# Side-chain swaps in a minibinder against YecD

The target is the bacterial isochorismatase family protein YecD: MHDVNIRPHIVDRVMARRGHVHWFDRIDPARTALIVIDMQSLFCEAGAPGEVPGSRAIVPGINQLTRCLRPMGVPIVWVLHANARIGDRSDWEMFFNHIVAKDVKARTIESLTPGRQTVWPELETAPGDLTIFKTRYSALIPGSSSLERTMRSLGIDTLLIAGTKTNVCCESTARDGMMLDFNVVMVSDCCAALSDEEHQSSLETIIQQFGDVLTGAEVLEHMR

The starting design is a minibinder of 63 residues: LSDDDFAGFSAAYKAVRYDAARENRDRLQAQYAASSDGGDRALLQRRIAREREIMAILAELMS

Computed backbone of the complex, before any changes:
């Protein structure tokens, strides 16, 4: 679990701008969903091509959060990354050619094969949960997933974001969510990055310009 | 799986959950048609059956 300490000069800047650090005094469970991003074997399994070791450390916190949220009627949305092979290429060549190391490209495409696209087994799921597949970092850019349409259909205006990586798929989804007029909250102790510094820097960007940053316990306190 | 797993959901949520199950079933069926590995195909069939069961329960509850 990452150590999070928003730097004092950022707190001072935010306080000077708006008089308080947090964006939201309350969170309405009736208009809120939990979006759990990329908690799947490619990122969670030890030795996987895309392993984020910190992703296993956030599993207990996510399980505690989902146990509390489901009885409140808050939708749990499992967002899974998947890409498809198209002949000798993929549906995201920019990613596979430039981001994935050459010696693991074939394994990474294979790991994203649909038969292996499930929620990490140590996470507690329920039959009423939603599973949505995305093909890009952000779940909210055009063509990436059905997340925006689904949230609008349910009258959801507030997204709680958990999962991995804090500074990639979680951050890009949070930034796009704010720009689409969603209230966004990064659940800081339920997100994981490759380092504490990357995790903290992402949360600092979010709190300043895109949405709130709260722990799972603080989220539940704001729903009382 | 039973009616109780879904009975507390709003009408709107049941409809969204049904549509999600249908989309998942269709995605899994395409994956099944593209797969030649026997283990993967068996796993996909179990997941397809699960989505069909969810759709059937929700259709009954919404009728």
């Amino acid at each position: 679990m990452h150590d999070v300490n928003i730097r004092p000069h950022i707190v001072d800047r935010v306080m000077a701008r708006r008089g308080h650090v947090h964006w939201f005094d309350r969170i309405d469970p009736a208009r809120t969903a939990l979006i759990v991003i990329d908690m799947q074997s490619l990122f969670c399994e030890a030795g996987a091509p895309g392993e984020v070791p910190g992703s296993r450390a956030i599993v207990p916190g996510i399980n505690q959060l989902t146990r509390c949220l489901r009885p409140m009627g808050v939708p749990i949305v499992w967002v899974l990354h998947a890409n498809a092979r198209i002949g000798d290429r993929s549906d995201w060549e920019m990613f596979f050619n430039h981001i994935v190391a050459k010696d693991v490209k074939a394994r990474t495409i294979e790991s994203l094969t649909p038969g292996r696209q499930t929620v990490w087994p140590e996470l507690e799921t329920a039959p009423g949960d939603l599973t949505i597949f995305k093909t890009r970092y952000s779940a909210l850019i055009p063509g990436s997933s059905s997340l925006e349409r689904t949230m609008r259909s349910l009258g959801i205006d507030t997204l709680l974001i958990a999962g991995t990586k804090t500074n990639v798929c979680c951050e890009s989804t949070a930034r796009d969510g704010m720009m689409l007029d969603f209230n966004v909250v990064m659940v800081s102790d339920c997100c994981a990055a490759l380092s504490d510094e990357e995790h903290q820097s992402s949360l600092e960007t979010i709190i300043q310009q895109f949405g709130d940053v709260l722990t799972g316990a603080e989220v539940l306190e704001h729903m009382r | 799986l039973s009616d109780d797993d879904f009975a507390g959901f709003s009408a709107a949520y049941k409809a969204v959950r049904y549509d999600a199950a249908r989309e998942n079933r269709d995605r899994l069926q395409a994956q099944y048609a593209a797969s030649s590995d026997g283990g993967d195909r068996a796993l996909l069939q179990r997941r397809i059956a699960r989505e069909r069961e969810i759709m059937a329960i929700l259709a009954e509850l919404m009728s």

The site on YecD centres on a loop, Pro127 to Asp129, and the strand that follows it, Leu130 to Phe133. Nearby lie a helix bearing Arg149 and Leu154, and loops bearing Pro75 and Pro114. The binder lays its first helix over this surface, with its N-terminal loop at target Pro127 and its second helix reaching target Gly115.

All structures are computed, and each gain, loss or preservation of binding is likewise a calculation, not a measurement. Every variant is compared with the working design, the best so far, which is initially the starting sequence.

(1) R17L replaces an arginine in the binder's first helix that hydrogen-bonds to the backbone of target Pro127 and Asp129 and lies against Gly128 and Leu130. The change is predicted to hurt binding greatly. The variant cannot be placed reliably on the target. A leucine side chain donates no hydrogen bonds, so the likely cost is the loss of these ties to the target loop.

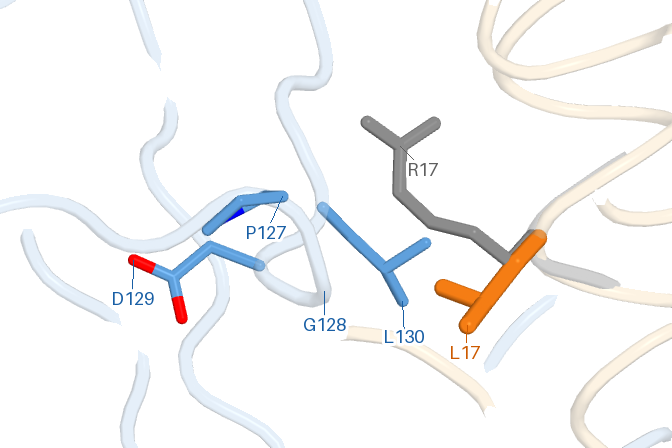
R17L overlaid on the earlier pose, with the old side chain gray, the new one orange and target Pro127 to Leu130 blue. The close-ups each come from a single predicted structure, whose polar contacts are dashed; the description keeps to bonds found in a majority of the models.

(2) Y13I alters a first-helix tyrosine that touches target Pro75, Leu130 and Leu154 and hydrogen-bonds to the Gly128 backbone. Swapping in isoleucine is expected to leave a far weaker binder. No dependable pose emerges. Isoleucine is hydrophobic too, but it has no hydroxyl and is probably too short to span the same patch.

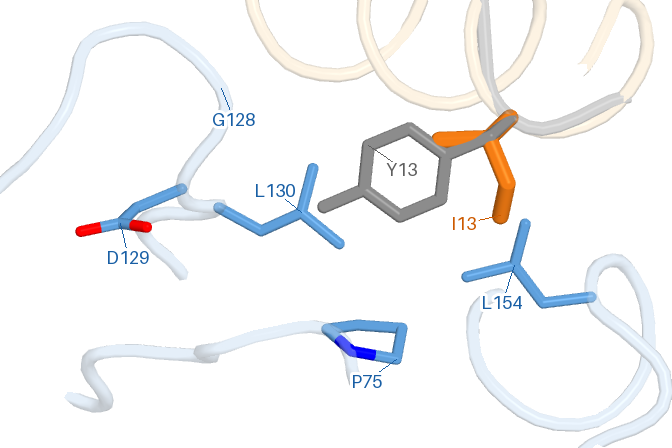
Y13I overlaid on the earlier pose, near target Pro75, Gly128, Leu130 and Leu154.

(3) E23D shortens the first-helix glutamate that forms a salt bridge with target Arg149. This variant is modelled as binding much more loosely, and its placement is uncertain. Since aspartate keeps the negative charge, the loss may reflect its shorter reach or its poorer fit within a helix.

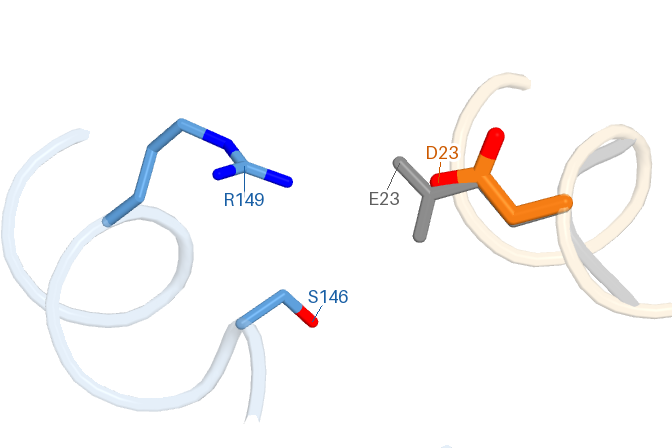
E23D overlaid on the earlier pose, beside target Ser146 and Arg149.

(4) F9W enlarges a ring in the binder's N-terminal loop that rests on target Gly128. With this swap, the predicted grip is far worse. There is no trustworthy pose to interpret, though the bulkier indole may not fit so near the target backbone.

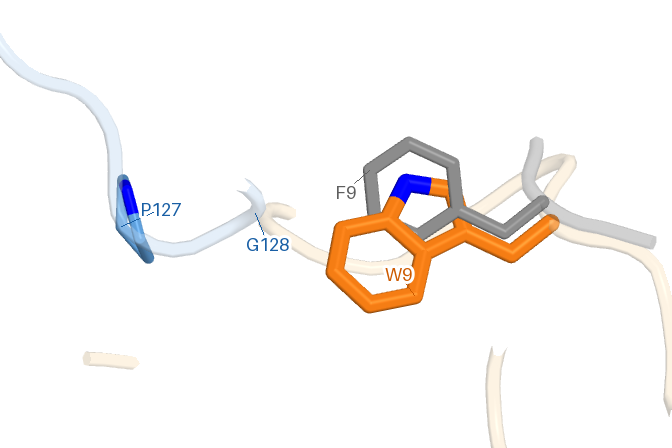
F9W beside target Pro127 and Gly128.

(5) V16M changes a first-helix valine seated against target Leu130 and Leu154. According to the prediction, methionine makes the binder much worse at holding the target. The complex has no well-defined arrangement. A compact, branched side chain plausibly suits the two leucines better than a long, flexible one.

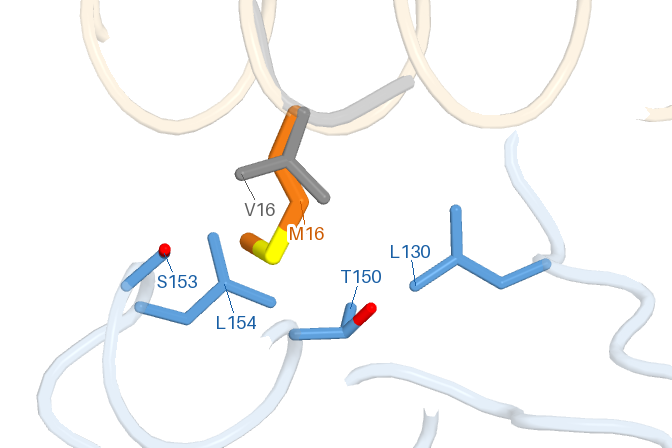
V16M overlaid on the earlier pose, among target Leu130, Thr150, Ser153 and Leu154.

(6) A12R lengthens a first-helix alanine that only grazes target Leu154. The change is computed to help binding greatly, and it enters the working design. Arg12 lies against Leu154, probably using the hydrocarbon part of its side chain. Elsewhere on the binder, Glu23 gains a hydrogen bond to target Ser146, and Asn24 bonds to the Thr131 backbone and meets Phe133, while Gln31 leaves Pro114. The benefit may therefore include better seating of the whole helix.

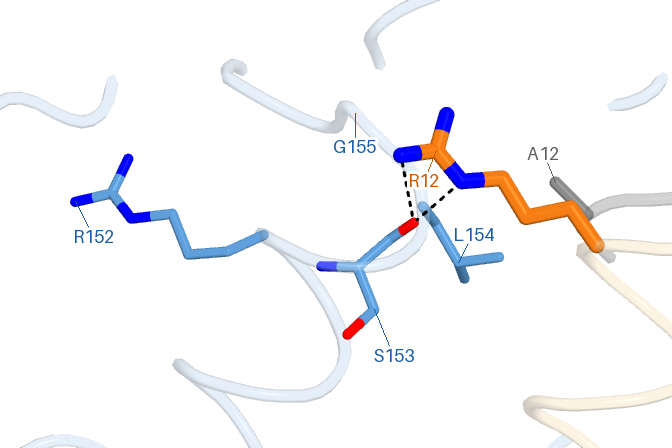
A12R beside target Arg152 to Gly155.

(7) R12E reverses the charge of that new binder residue, which rests on target Leu154. Swapping in glutamate is expected to give a much weaker binder, and no reliable pose is found. The target helix ends here, and its exposed backbone carbonyls would plausibly favor a positive neighbour over a negative one.

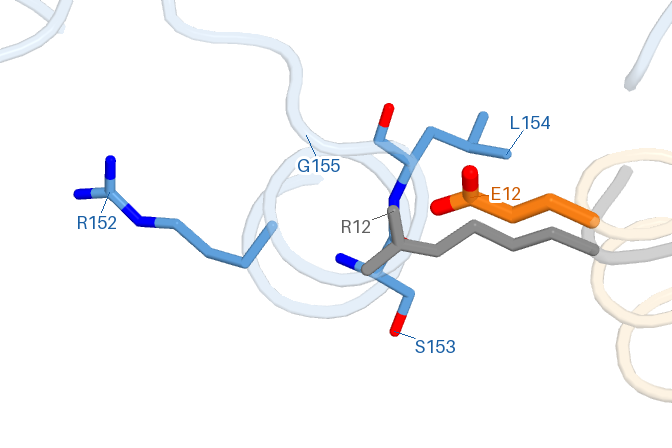
R12E overlaid on the earlier pose, beside target Arg152 to Gly155.

(8) Y13W+N24M alters two first-helix residues. Tyr13 touches target Pro75, Leu130 and Leu154 and bonds to the Gly128 backbone, while Asn24 bonds to the Thr131 backbone and touches Phe133. Predicted binding is far looser. Trp13 meets target Gly73, Pro75 and Leu154, and Met24 meets Thr131 and Phe133, but both backbone hydrogen bonds disappear. Binder Glu23 also loses Ser146 and Arg149. Nonpolar contact seems a poor substitute for these bonds, although neither swap can be blamed alone.

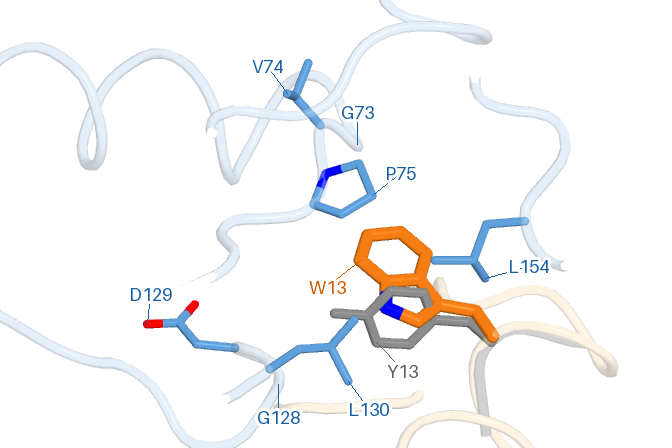
Y13W near target Gly73, Pro75, Gly128, Leu130 and Leu154.

(9) F6T removes a ring in the binder's N-terminal loop that lies against target Pro127. With threonine here, the binder is modelled as gripping far worse, and it finds no convincing position. Aromatic rings stack well on proline, an interaction that a small polar side chain probably cannot replace.

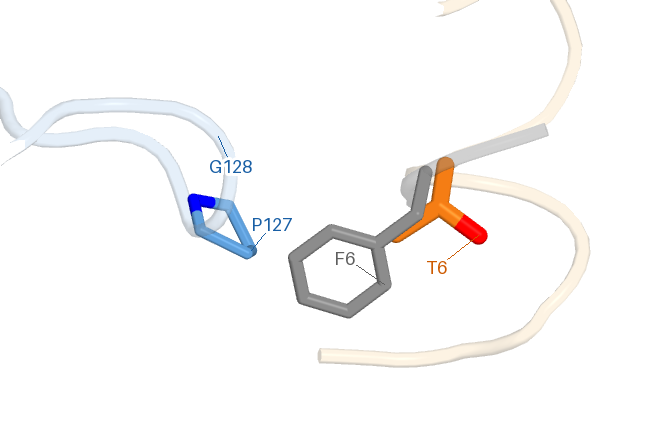
F6T overlaid on the earlier pose, beside target Pro127 and Gly128.

(10) Y13M+N24D again changes the binder residues that bond to the backbone of target Gly128 and Thr131. According to the prediction, the pair makes the binder much worse at holding the target. Met13 keeps target Leu130 and Leu154 but loses Pro75 and the Gly128 bond, and Asp24 makes no lasting contact. The swaps are not separated, but neither new side chain can donate a hydrogen bond, which may account for the loss.

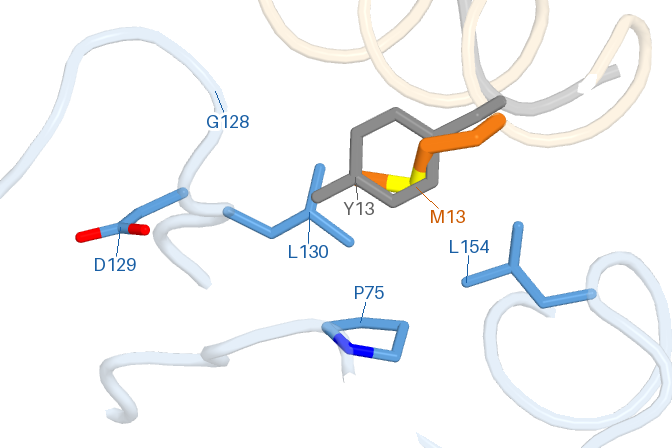
Y13M near target Pro75, Gly128, Leu130 and Leu154.

(11) D5I puts a hydrophobic residue in place of an aspartate in the binder's N-terminal loop that touches target Pro127. The change is predicted to hurt binding severely. Ile5 still touches Pro127, and binder Arg12 even adds contact with target Ser153, so the contacts do not explain the result.

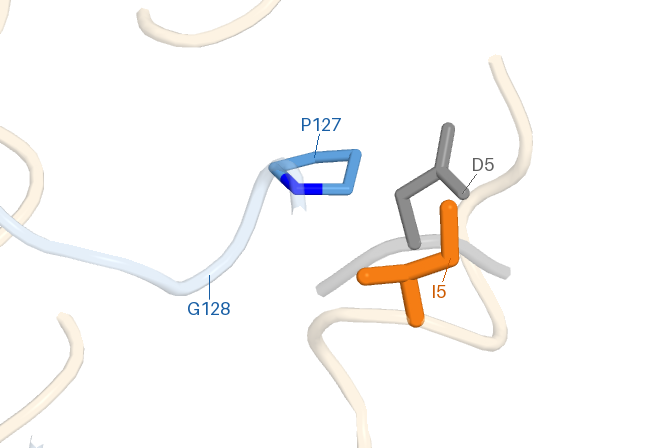
D5I beside target Pro127 and Gly128.

(12) F9L+R47M changes the loop phenylalanine on target Gly128 and a second-helix arginine that bonds to the backbone of target Gly115 and Gln117. Swapping in both is expected to leave an about equally good binder, and the working design stays as it is. Leu9 only brushes Gly128, as Met47 does Pro114 and Thr118. Binder Arg27 and Gln31 gain hydrogen bonds to target Gln117, and Asp40 meets Pro114, perhaps offsetting losses here and elsewhere.

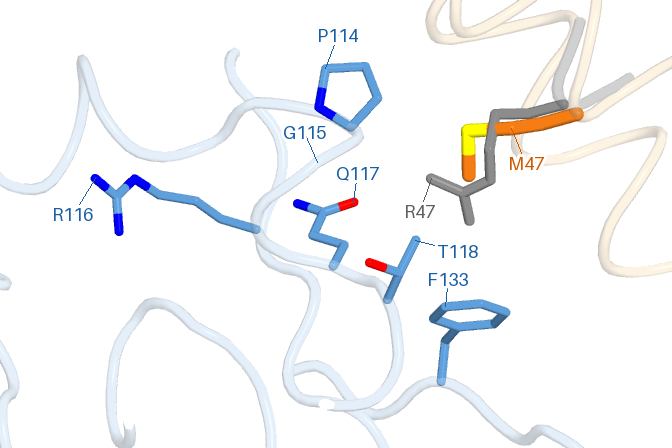
R47M near target Pro114 to Thr118 and Phe133.

(13) E23S+Q31S shortens two first-helix residues. Glu23 pairs with target Arg149 and Ser146, and Gln31 bonds to target Thr113 and the Gly115 backbone. This variant is computed to bind much more loosely. The binder shifts, leaving Ser23 in faint contact with target Met15 and Gly19, and Ser31 without a stable partner. Losing the salt bridge is a plausible cause, consistent with E23D, but Q31S may contribute.

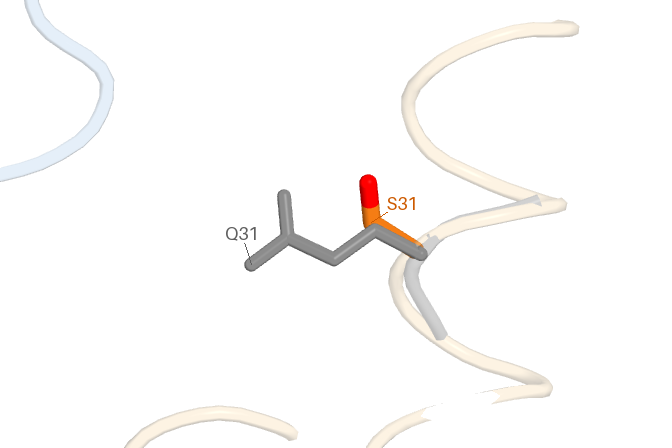
Q31S with the old binder overlaid on the new pose and no target residue near enough to draw.

(14) A20N adds an amide to a first-helix position that only skims target Leu130 and Thr131. With this swap, the predicted grip is better, and it is carried forward. Asn20 rests against Leu130 and hydrogen-bonds to the Thr131 backbone, while binder Asp19 gains a salt bridge with target Arg149. The amide appears well suited to the exposed backbone of the strand.

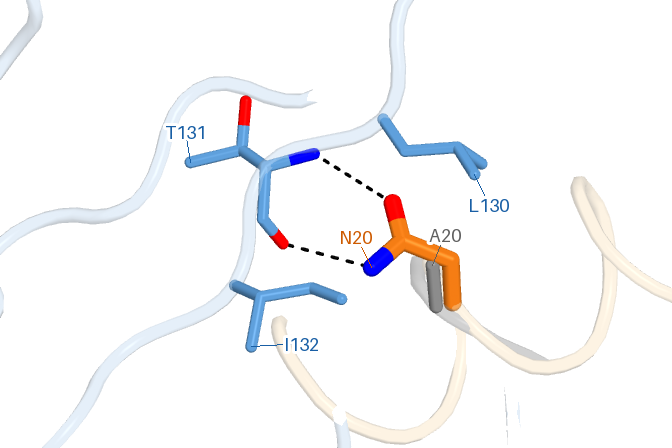
A20N beside target Leu130, Thr131 and Ile132.

(15) N20S trims the binder asparagine that now touches target Leu130 and bonds to Thr131. According to the prediction, serine makes the binder far worse at holding the target. Ser20 keeps the backbone bond but not the Leu130 contact. Binder Asp19 loses its salt bridge, and Gln31 its bonds to target Thr113 and Gly115. A hydrogen bond alone seems insufficient here, and asparagine's greater size may help position the helix.

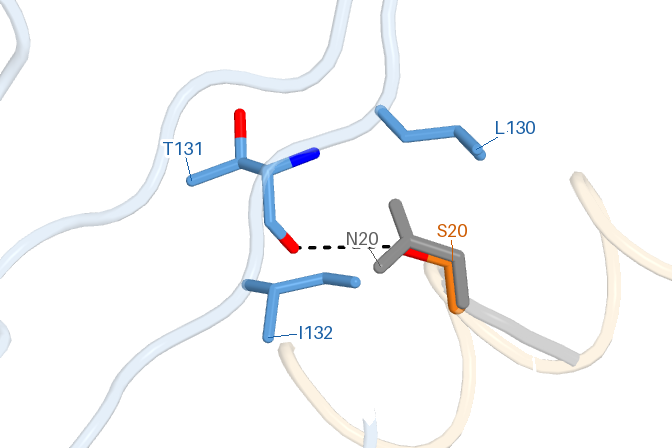
N20S beside target Leu130, Thr131 and Ile132.

(16) F6I exchanges the binder ring on target Pro127 for a branched aliphatic side chain. The change is predicted to hurt binding greatly, and the pose is unresolved. Taken with F6T, this suggests that the position needs the size or flat face of the ring, beyond simple hydrophobicity.

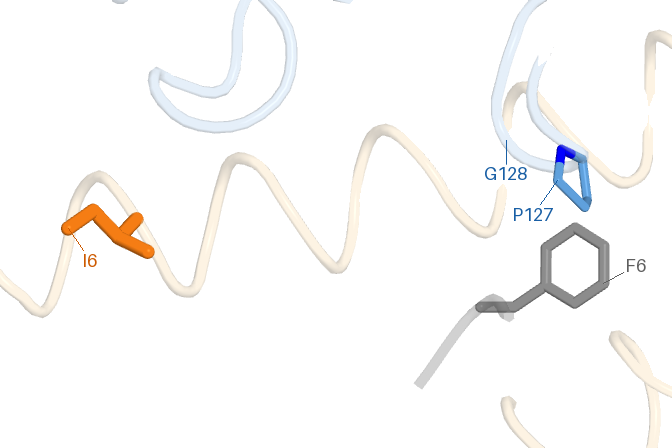
F6I overlaid on the earlier pose, beside target Pro127 and Gly128.

(17) D4S+L28F changes an N-terminal loop aspartate with no lasting target contact and a first-helix leucine lying against target Pro114. Swapping in both is expected to give a stronger binder, and both join the working design. Ser4 remains without a partner, whereas Phe28 meets target Phe133. Binder Arg27 gains a bond to the target Ala82 backbone, and Gln31 trades its bonds to Thr113 and Gly115 for one to Gln117. Pairing of the aromatic rings is an attractive explanation, but no variant isolates it from D4S.

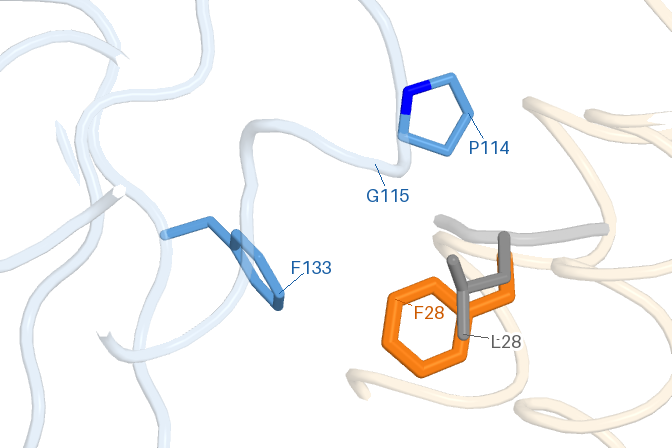
L28F near target Pro114, Gly115 and Phe133.

(18) S10K places lysine at a binder loop position just before the first helix, where serine has no consistent target contact. Modelled binding is far looser. Lys10 finds no partner either. Binder Phe9 and Tyr13 gain contact with target Leu154 and Leu130, respectively, but Leu1, Asp5 and Phe6 all leave Pro127. The swap probably acts indirectly, by reshaping the binder's loop.

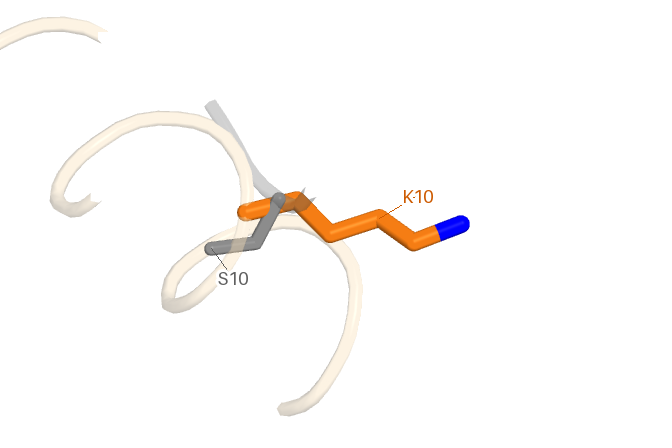
S10K, with no target residue near enough to draw.

The best design overall carries D4S+A12R+A20N+L28F. It is predicted to bind far better than the start, with a confidently modelled interface.

Its sequence is: LSDSDFAGFSARYKAVRYDNARENRDRFQAQYAASSDGGDRALLQRRIAREREIMAILAELMS

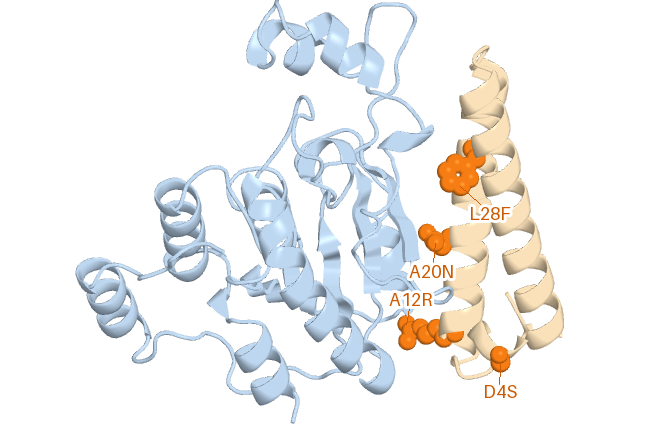
The final complex, with the target pale blue, the binder pale orange and side chains that differ from the start as orange spheres.

The predictions favor a binder whose first helix offers hydrogen bonds to the exposed backbone of YecD. Binder Tyr13 and Arg17 serve the target's Pro127 to Asp129 loop, and Asn20 and Asn24 serve Thr131 in the strand. Facing the target helix, the preferred residues are a compact Val16 against Leu130 and Leu154, a long, positive Arg12 at Leu154 and the Ser153 backbone, and a full-length Glu23 that joins Asp19 at Arg149.

Aromatic rings are favored at both ends of this stretch, with binder Phe6 on target Pro127 and, less certainly, Phe28 on Phe133. The second helix covers target Pro114 through Asp40, Leu43, Leu44 and Arg47. Binder positions 9 and 47 allow some latitude, at least when changed together to leucine and methionine.

The predictions disfavor replacing the first helix's hydrogen-bond donors with hydrophobic residues, shortening binder positions 20 or 23, placing an acid at 12, adding bulk at 9 or 16, and removing the ring at 6. They also counsel care in the N-terminal loop, where isoleucine at 5 and lysine at 10 each carry a large computed penalty with little change in that residue's own contacts.